Nanobody design against sporulation protein YabP

The nanobody covers a patch of strands and adjoining loops on sporulation protein YabP from Oscillospiraceae, where hydrophobic side chains lie among polar and charged ones. All structures and binding changes here come from computer evaluation of predicted interfaces, not from measurement.

Target sequence: MSEALMHDIVIENRKRLSATGIQNVDSYEDDCIVAQSECGEIVIKGHELKISRLSVETGDMTVDGNIDSVSYNAPKVSGSFFSRVFK

Starting nanobody: QVQLVESGGGLVQAGGSLRLSCAASGFSSRILLMAWYRQAPGKQRELVAAIYVAEDTEYADFVKGRFTISRGNAKNTVYLQMNSLSVEDTAVYYCATPENPFRPDSRYYWGQGTQVTVSS

In silico complex, binder last:
Amino acid sequence: MSEALMHDIVIENRKRLSATGIQNVDSYEDDCIVAQSECGEIVIKGHELKISRLSVETGDMTVDGNIDSVSYNAPKVSGSFFSRVFK
Amino acid sequence: QVQLVESGGGLVQAGGSLRLSCAASGFSSRILLMAWYRQAPGKQRELVAAIYVAEDTEYADFVKGRFTISRGNAKNTVYLQMNSLSVEDTAVYYCATPENPFRPDSRYYWGQGTQVTVSS
Repeated sequence: MSEALMHDIVIENRKRLSATGIQNVDSYEDDCIVAQSECGEIVIKGHELKISRLSVETGDMTVDGNIDSVSYNAPKVSGSFFSRVFK
Repeated sequence: QVQLVESGGGLVQAGGSLRLSCAASGFSSRILLMAWYRQAPGKQRELVAAIYVAEDTEYADFVKGRFTISRGNAKNTVYLQMNSLSVEDTAVYYCATPENPFRPDSRYYWGQGTQVTVSS
């Protein structure tokens, strides 16, 4: 079986975000959710954000609300010229 | 400093009710999973109920609908409403939360416990 990634995100109408491969939720506020995944740190920004489903067994998470942006943060080392070039 | 404080325990007659409270402090964010455990003399500590940040709940089989876990209005506060108590429910009740609920081997933070005693 081919497993390209252990992490997926689907955003529906910017009102619902469904994610897989979540390893932790570091911060949960009405306008910002920060989670950890196999693919790095995920920052979800928006308004009236609510985690409507969270399965710690499967790593599935659903966020409802108004979603403005989703970004990934790599460790500073992974974004560094030296780290990326010499690995 | 991380701290879990239970309250609401006491002596109650069989068939009665109690409401336990747990307040967590020293956590920088909302707690993803808060749980109640209990330990009776001579027995191992056992899960009673758990509530996730998304409001999903889990109950041990012995609860049989008699207990309800809920989240309070105050941040990181949970309750355990215990109805139809019997002498088998006599135990020290602990509030607990895993450091990382996504890991089955996660370390837990524990409160000091509150005694519940059910008399016949």

Numbering is sequential along each chain and follows no antibody scheme. At the start, S29 and R30 in the binder's CDR1 hydrogen-bond to the backbone of target Y28, R30 forms a salt bridge with target D30, and L32 rests on target V25. In CDR2, Y52, V53 and A54 together cover target Y28, I51, S52, R53 and V56. In CDR3, P101 meets target V56, and F102 sits among target I22, Q23, N24, L54, V56 and G59.

1. The replacements E55->D and P101->V together are predicted to be helpful. Binder position 55 has no stable target contact with either acid, and V101 lies against target V56 as the proline does. Elsewhere, binder S29 settles against target S27, Y28 and E29, while binder A54 leaves target I51 and R53. The loops may seat differently, but neither replacement can be credited alone. Both are carried forward.

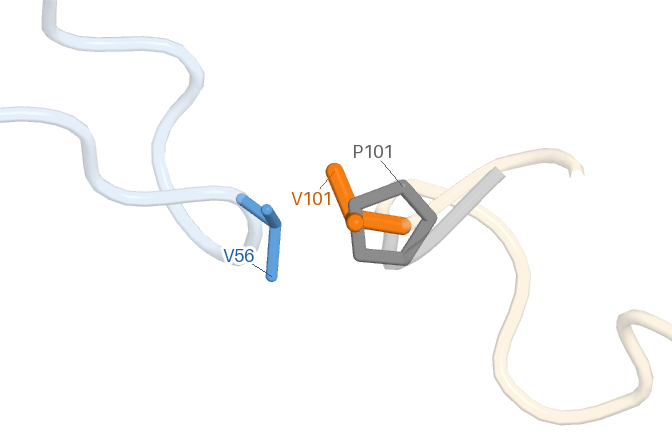
P101->V beside target V56, with the old binder laid onto the new pose, the old side chain gray, the new one orange and the target residue blue. Dashes in these pictures mark polar contacts in a single prediction; some don't hold up in repeat predictions, and the text doesn't count them.

2. V53->L with N100->R is computed to be strongly unfavorable against the best design so far. Binder V53 fits against target Y28, I51 and L54, and binder N100 only grazes target N24. The variant has no reliable pose. Both new side chains are larger, so crowding at either site is plausible.

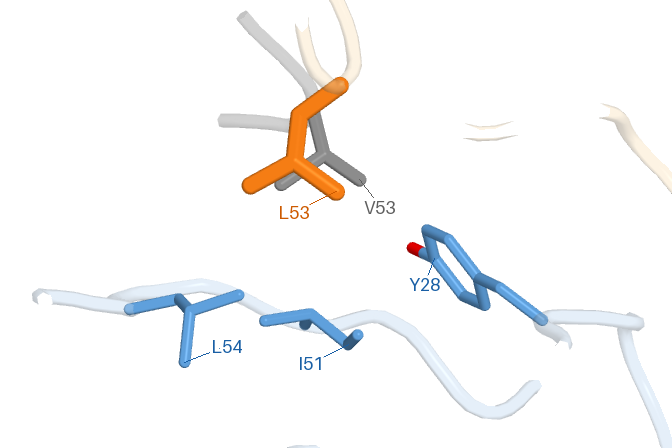
V53->L with target Y28, I51 and L54.

3. R107->K and Y109->F are predicted to be harmless. Neither CDR3 position holds a lasting contact before or after, which may explain why these conservative replacements matter little. Binder A54 regains contact with target R53, but the pair is not kept.

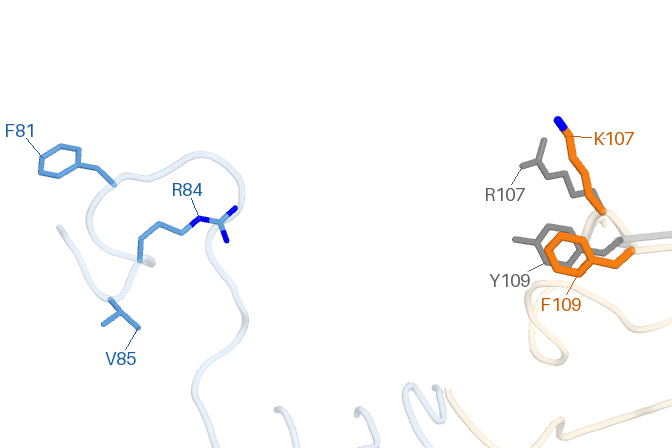
R107->K and Y109->F with target F81, R84 and V85.

4. Combining R30->N with N100->L is predicted to be very harmful. Binder R30 lies along target Y28, hydrogen-bonds to it and to the backbone of target L49, and pairs with target D30, whereas binder N100 hardly reaches the target. The variant cannot be placed with confidence, and this trial alone cannot assign the loss to either replacement.

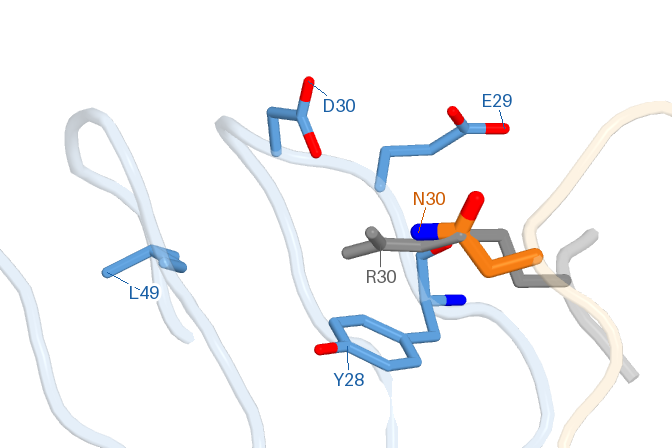
R30->N with target Y28, E29, D30 and L49.

5. For N100->G with V101->I, the computed result is strongly unfavorable. The original residues brush target N24 and lean on target V56, respectively, and no dependable pose emerges once they change. Glycine may loosen CDR3, or isoleucine may be too bulky beside target V56.

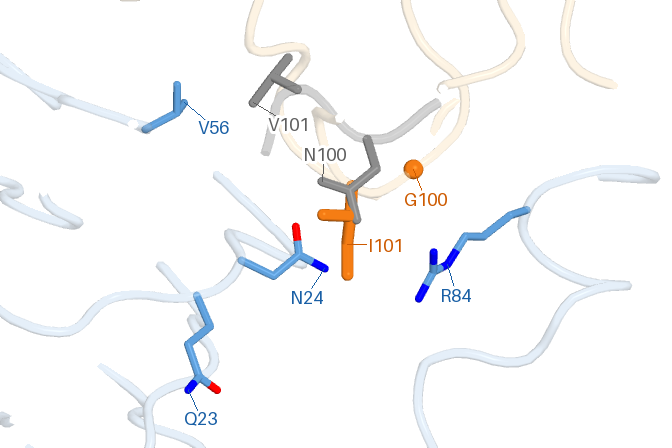
V101->I and N100->G with target Q23, N24, V56 and R84, the variant laid onto the earlier design's pose.

6. V53->G with E58->K is predicted to be harmless. Glycine gives up the valine's packing and only skims target Y28 and I51, while binder position 58 has no stable contact either way. Binder A54 trades contact with target S52 for a backbone hydrogen bond to target I51, and binder R30 gains packing against target D30. These gains may offset the lost side chain. Neither replacement is kept.

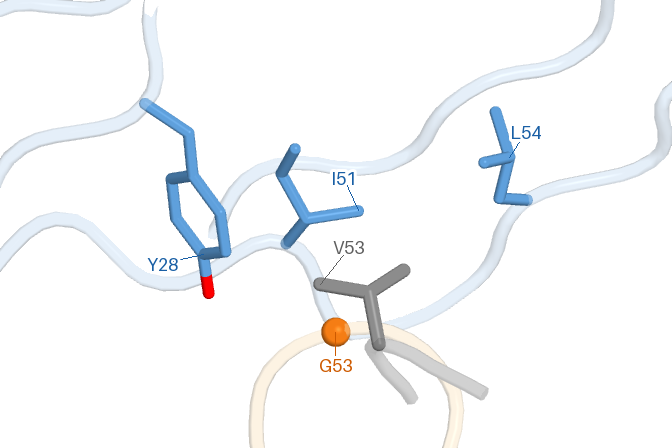
V53->G with target Y28, I51 and L54.

7. R30->N alone is computed to be neutral and is not kept. Asparagine loses the salt bridge to target D30 and the bond to target L49, but retains packing and backbone hydrogen bonding with target Y28. The salt bridge therefore appears dispensable, and the loss in trial 4 probably comes from N100->L or from the combination.

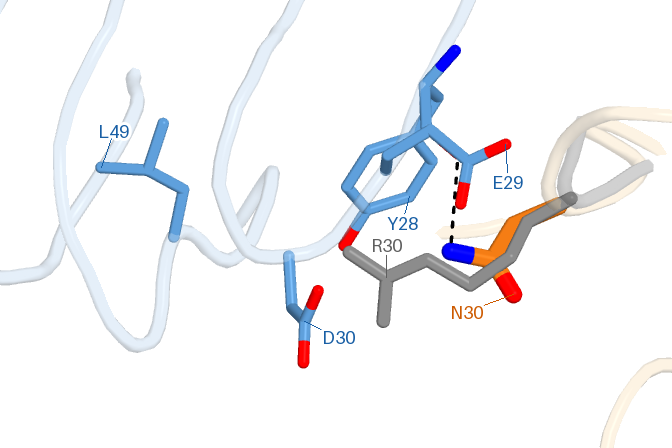
R30->N beside target Y28, E29, D30 and L49.

8. S28->T is predicted to be harmless. Serine and threonine both make only glancing contact with target E29, so the added methyl group seems to find little to do. The best design so far is unchanged.

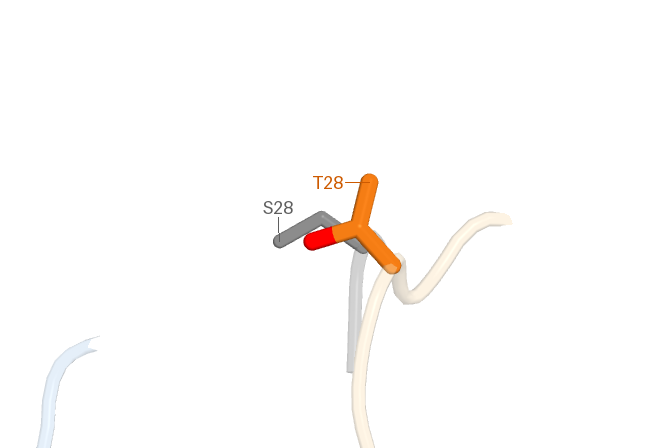
S28->T, with no target residue near enough to draw.

9. Together, S29->A and Y109->I are computed to be unfavorable. Binder S29 sits against target S27, Y28 and E29, while binder Y109 has no lasting target contact. The variant's pose is uncertain. Losing the serine hydroxyl beside a polar stretch could matter, as could losing an aromatic ring that may support CDR3.

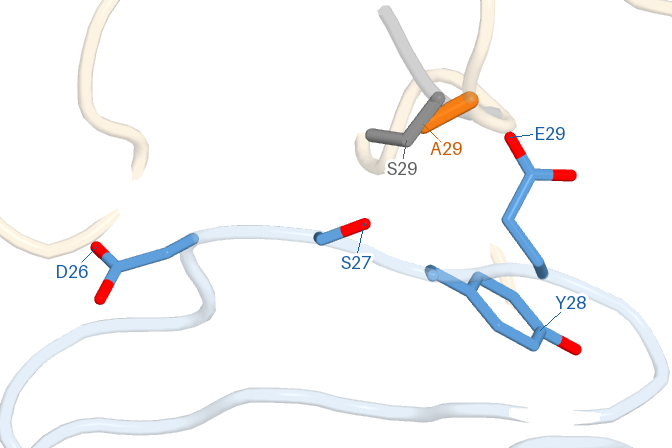
S29->A with target D26, S27, Y28 and E29.

10. L32->V with N100->Y is predicted to be very harmful. Binder L32 rests on target V25 and binder N100 grazes target N24, but the variant has no trustworthy pose to compare. Valine may fall short of its hydrophobic partner, or tyrosine may not fit at position 100.

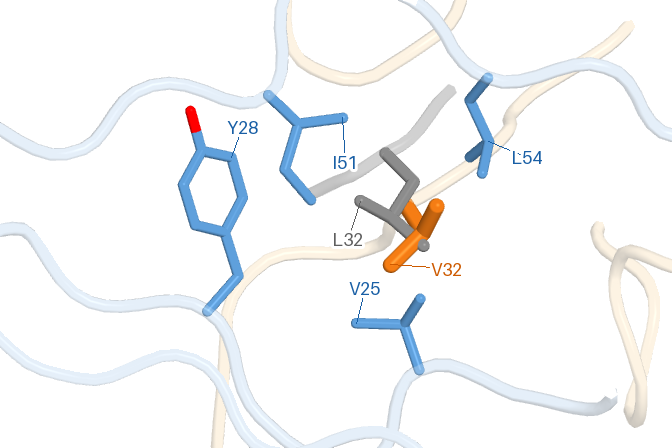
L32->V with target V25, Y28, I51 and L54.

11. N100->S alone is computed to be strongly favorable. Serine touches target N24 as lightly as asparagine does, so the local contact does not explain the gain. Elsewhere, binder Y52 now lies against target L54 and hydrogen-bonds to its backbone. Binder V53 exchanges target Y28 and L54 for target R53, and binder S29 loses its packing with target E29. A small polar residue may shape CDR3 in a way that lets the binder reseat. S100 is carried forward.

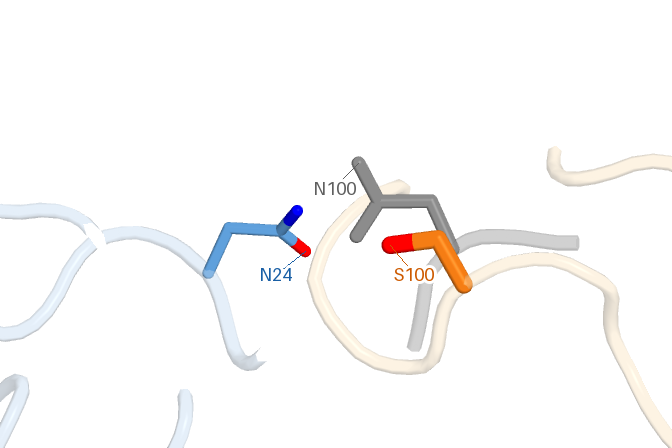
N100->S with target N24.

12. Adding S28->T and I31->L is predicted to be helpful. Binder position 28 still only brushes target E29, and position 31 has no stable contact before or after, so the contacts offer no explanation. Trial 8 hints that the leucine contributes, perhaps through CDR1 shape, although that trial uses an earlier design. Both replacements are carried forward.

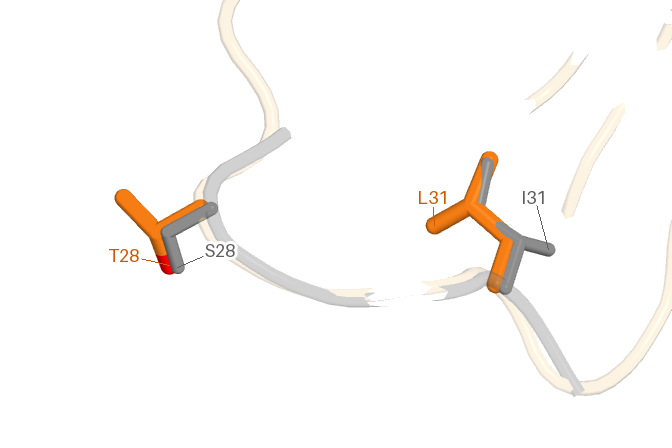
S28->T and I31->L, with no target residue near enough to draw.

13. The pair S29->L and R30->L is computed to be strongly unfavorable. Both original residues hydrogen-bond to target Y28, and the arginine also reaches target D30 and L49. With two leucines, no reliable pose is found. Hydrophobic side chains probably suit this acidic edge and its backbone groups poorly, though the two effects are not separated.

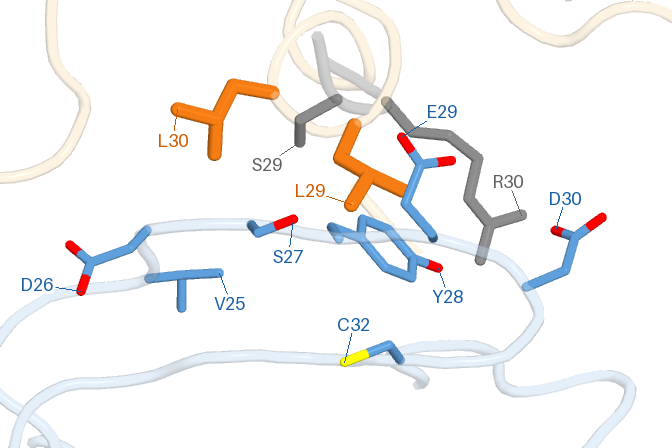
R30->L and S29->L with target V25 through D30 and C32, the variant laid onto the earlier design's pose.

14. L32->R with A54->F is predicted to be very harmful. In the best design so far, binder L32 nestles among target V25, Y28 and L54, and binder A54 lies against target S52. The variant cannot be positioned confidently. A charge in the hydrophobic patch or a large ring against the strand could each account for this.

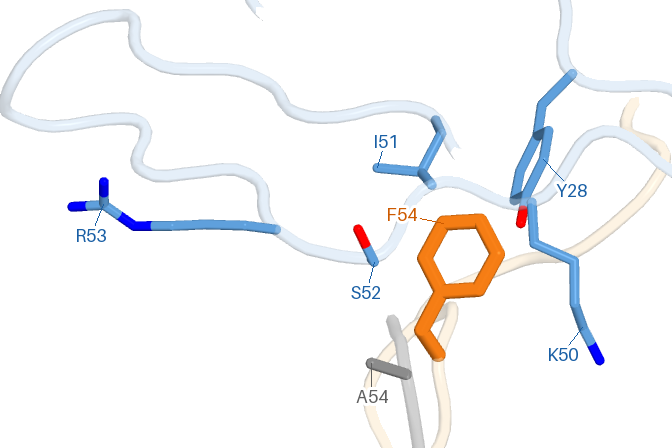
A54->F with target Y28, K50, I51, S52 and R53, the variant laid onto the earlier design's pose.

15. With V53->G and R107->Y, the computed outcome is strongly unfavorable. The valine's packing against target I51 and R53 gives way to faint contact with target Y28 and I51, while binder position 107 remains without a stable contact. Binder A54 shifts from target S52 to K50 and I51. Binder R30 loses a hydrogen bond to target Y28 and gains one to the backbone of target E29, and binder Y52 loses its bond to target L54. Since glycine is tolerated in trial 6, the newer pose may depend more on valine, or the different accompanying replacement may be responsible.

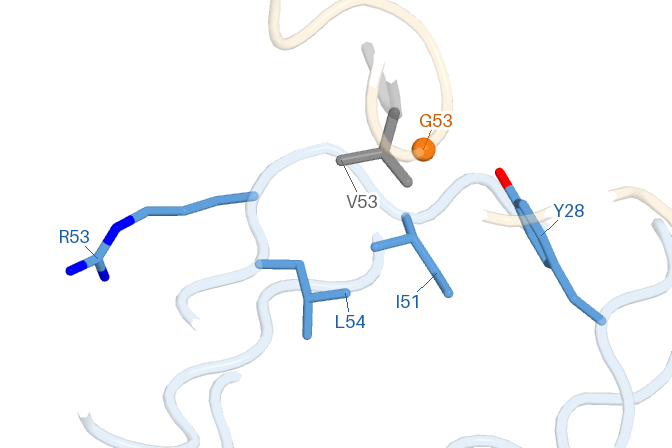
V53->G with target Y28, I51, R53 and L54.

16. R107->P is predicted to be harmless. Neither residue engages the target steadily, and the loop appears to accept proline's restricted backbone here. The replacement is not kept.

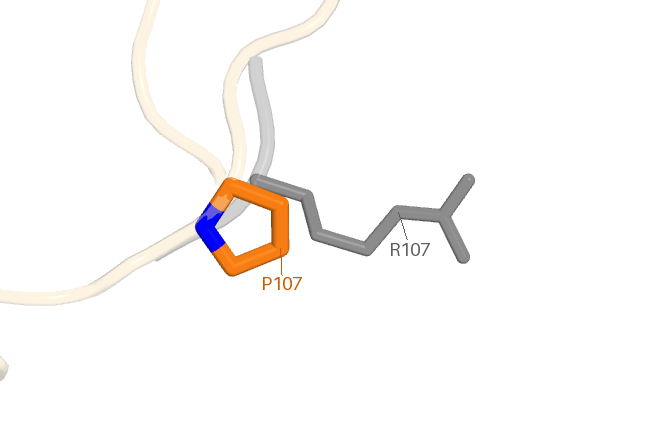
R107->P, with no target residue near enough to draw.

The best design overall comes from trial 12 and carries S28->T, I31->L, E55->D, N100->S and P101->V. It is computed to be far more favorable than the start, with moderate confidence in its predicted interface.

Final nanobody: QVQLVESGGGLVQAGGSLRLSCAASGFTSRLLLMAWYRQAPGKQRELVAAIYVADDTEYADFVKGRFTISRGNAKNTVYLQMNSLSVEDTAVYYCATPESVFRPDSRYYWGQGTQVTVSS

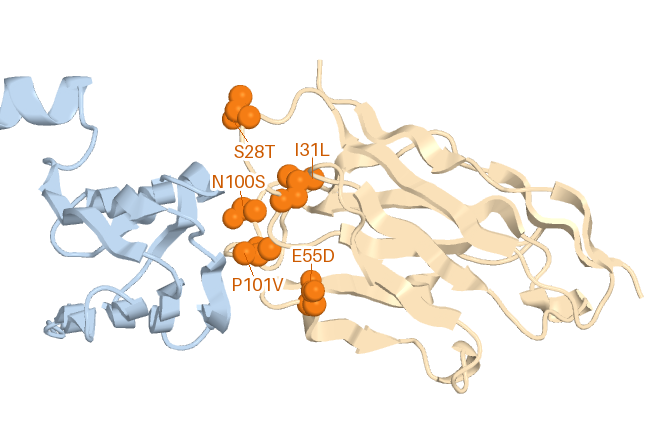
The whole final complex, with the target pale blue, the binder pale orange and the side chains that differ from the start as orange spheres.

The predictions favor a binder that combines hydrogen bonds to the target's backbone with compact hydrophobic packing. Binder S29 and R30 hold target Y28, and polar residues seem to suit both positions, with asparagine also tolerated at 30. Framework K75 adds a salt bridge to target E29. Hydrophobic binder L32 covers target V25, Y28 and L54. In CDR2, Y52 bonds to target L54, while the small V53 and A54 follow target I51 through R53. In CDR3, V101 meets target V56, and the aromatic F102, never varied, spans target I22 through V25, L54 and V56.

The clearest predicted preference is serine at binder position 100, despite its slight contact with the target. Arginine, leucine, glycine and tyrosine there all occur in strongly unfavorable pairs. With the same caution about paired replacements, the predictions argue against leucines at binder positions 29 and 30, a shorter or charged residue at 32, and added bulk at 53 or 54.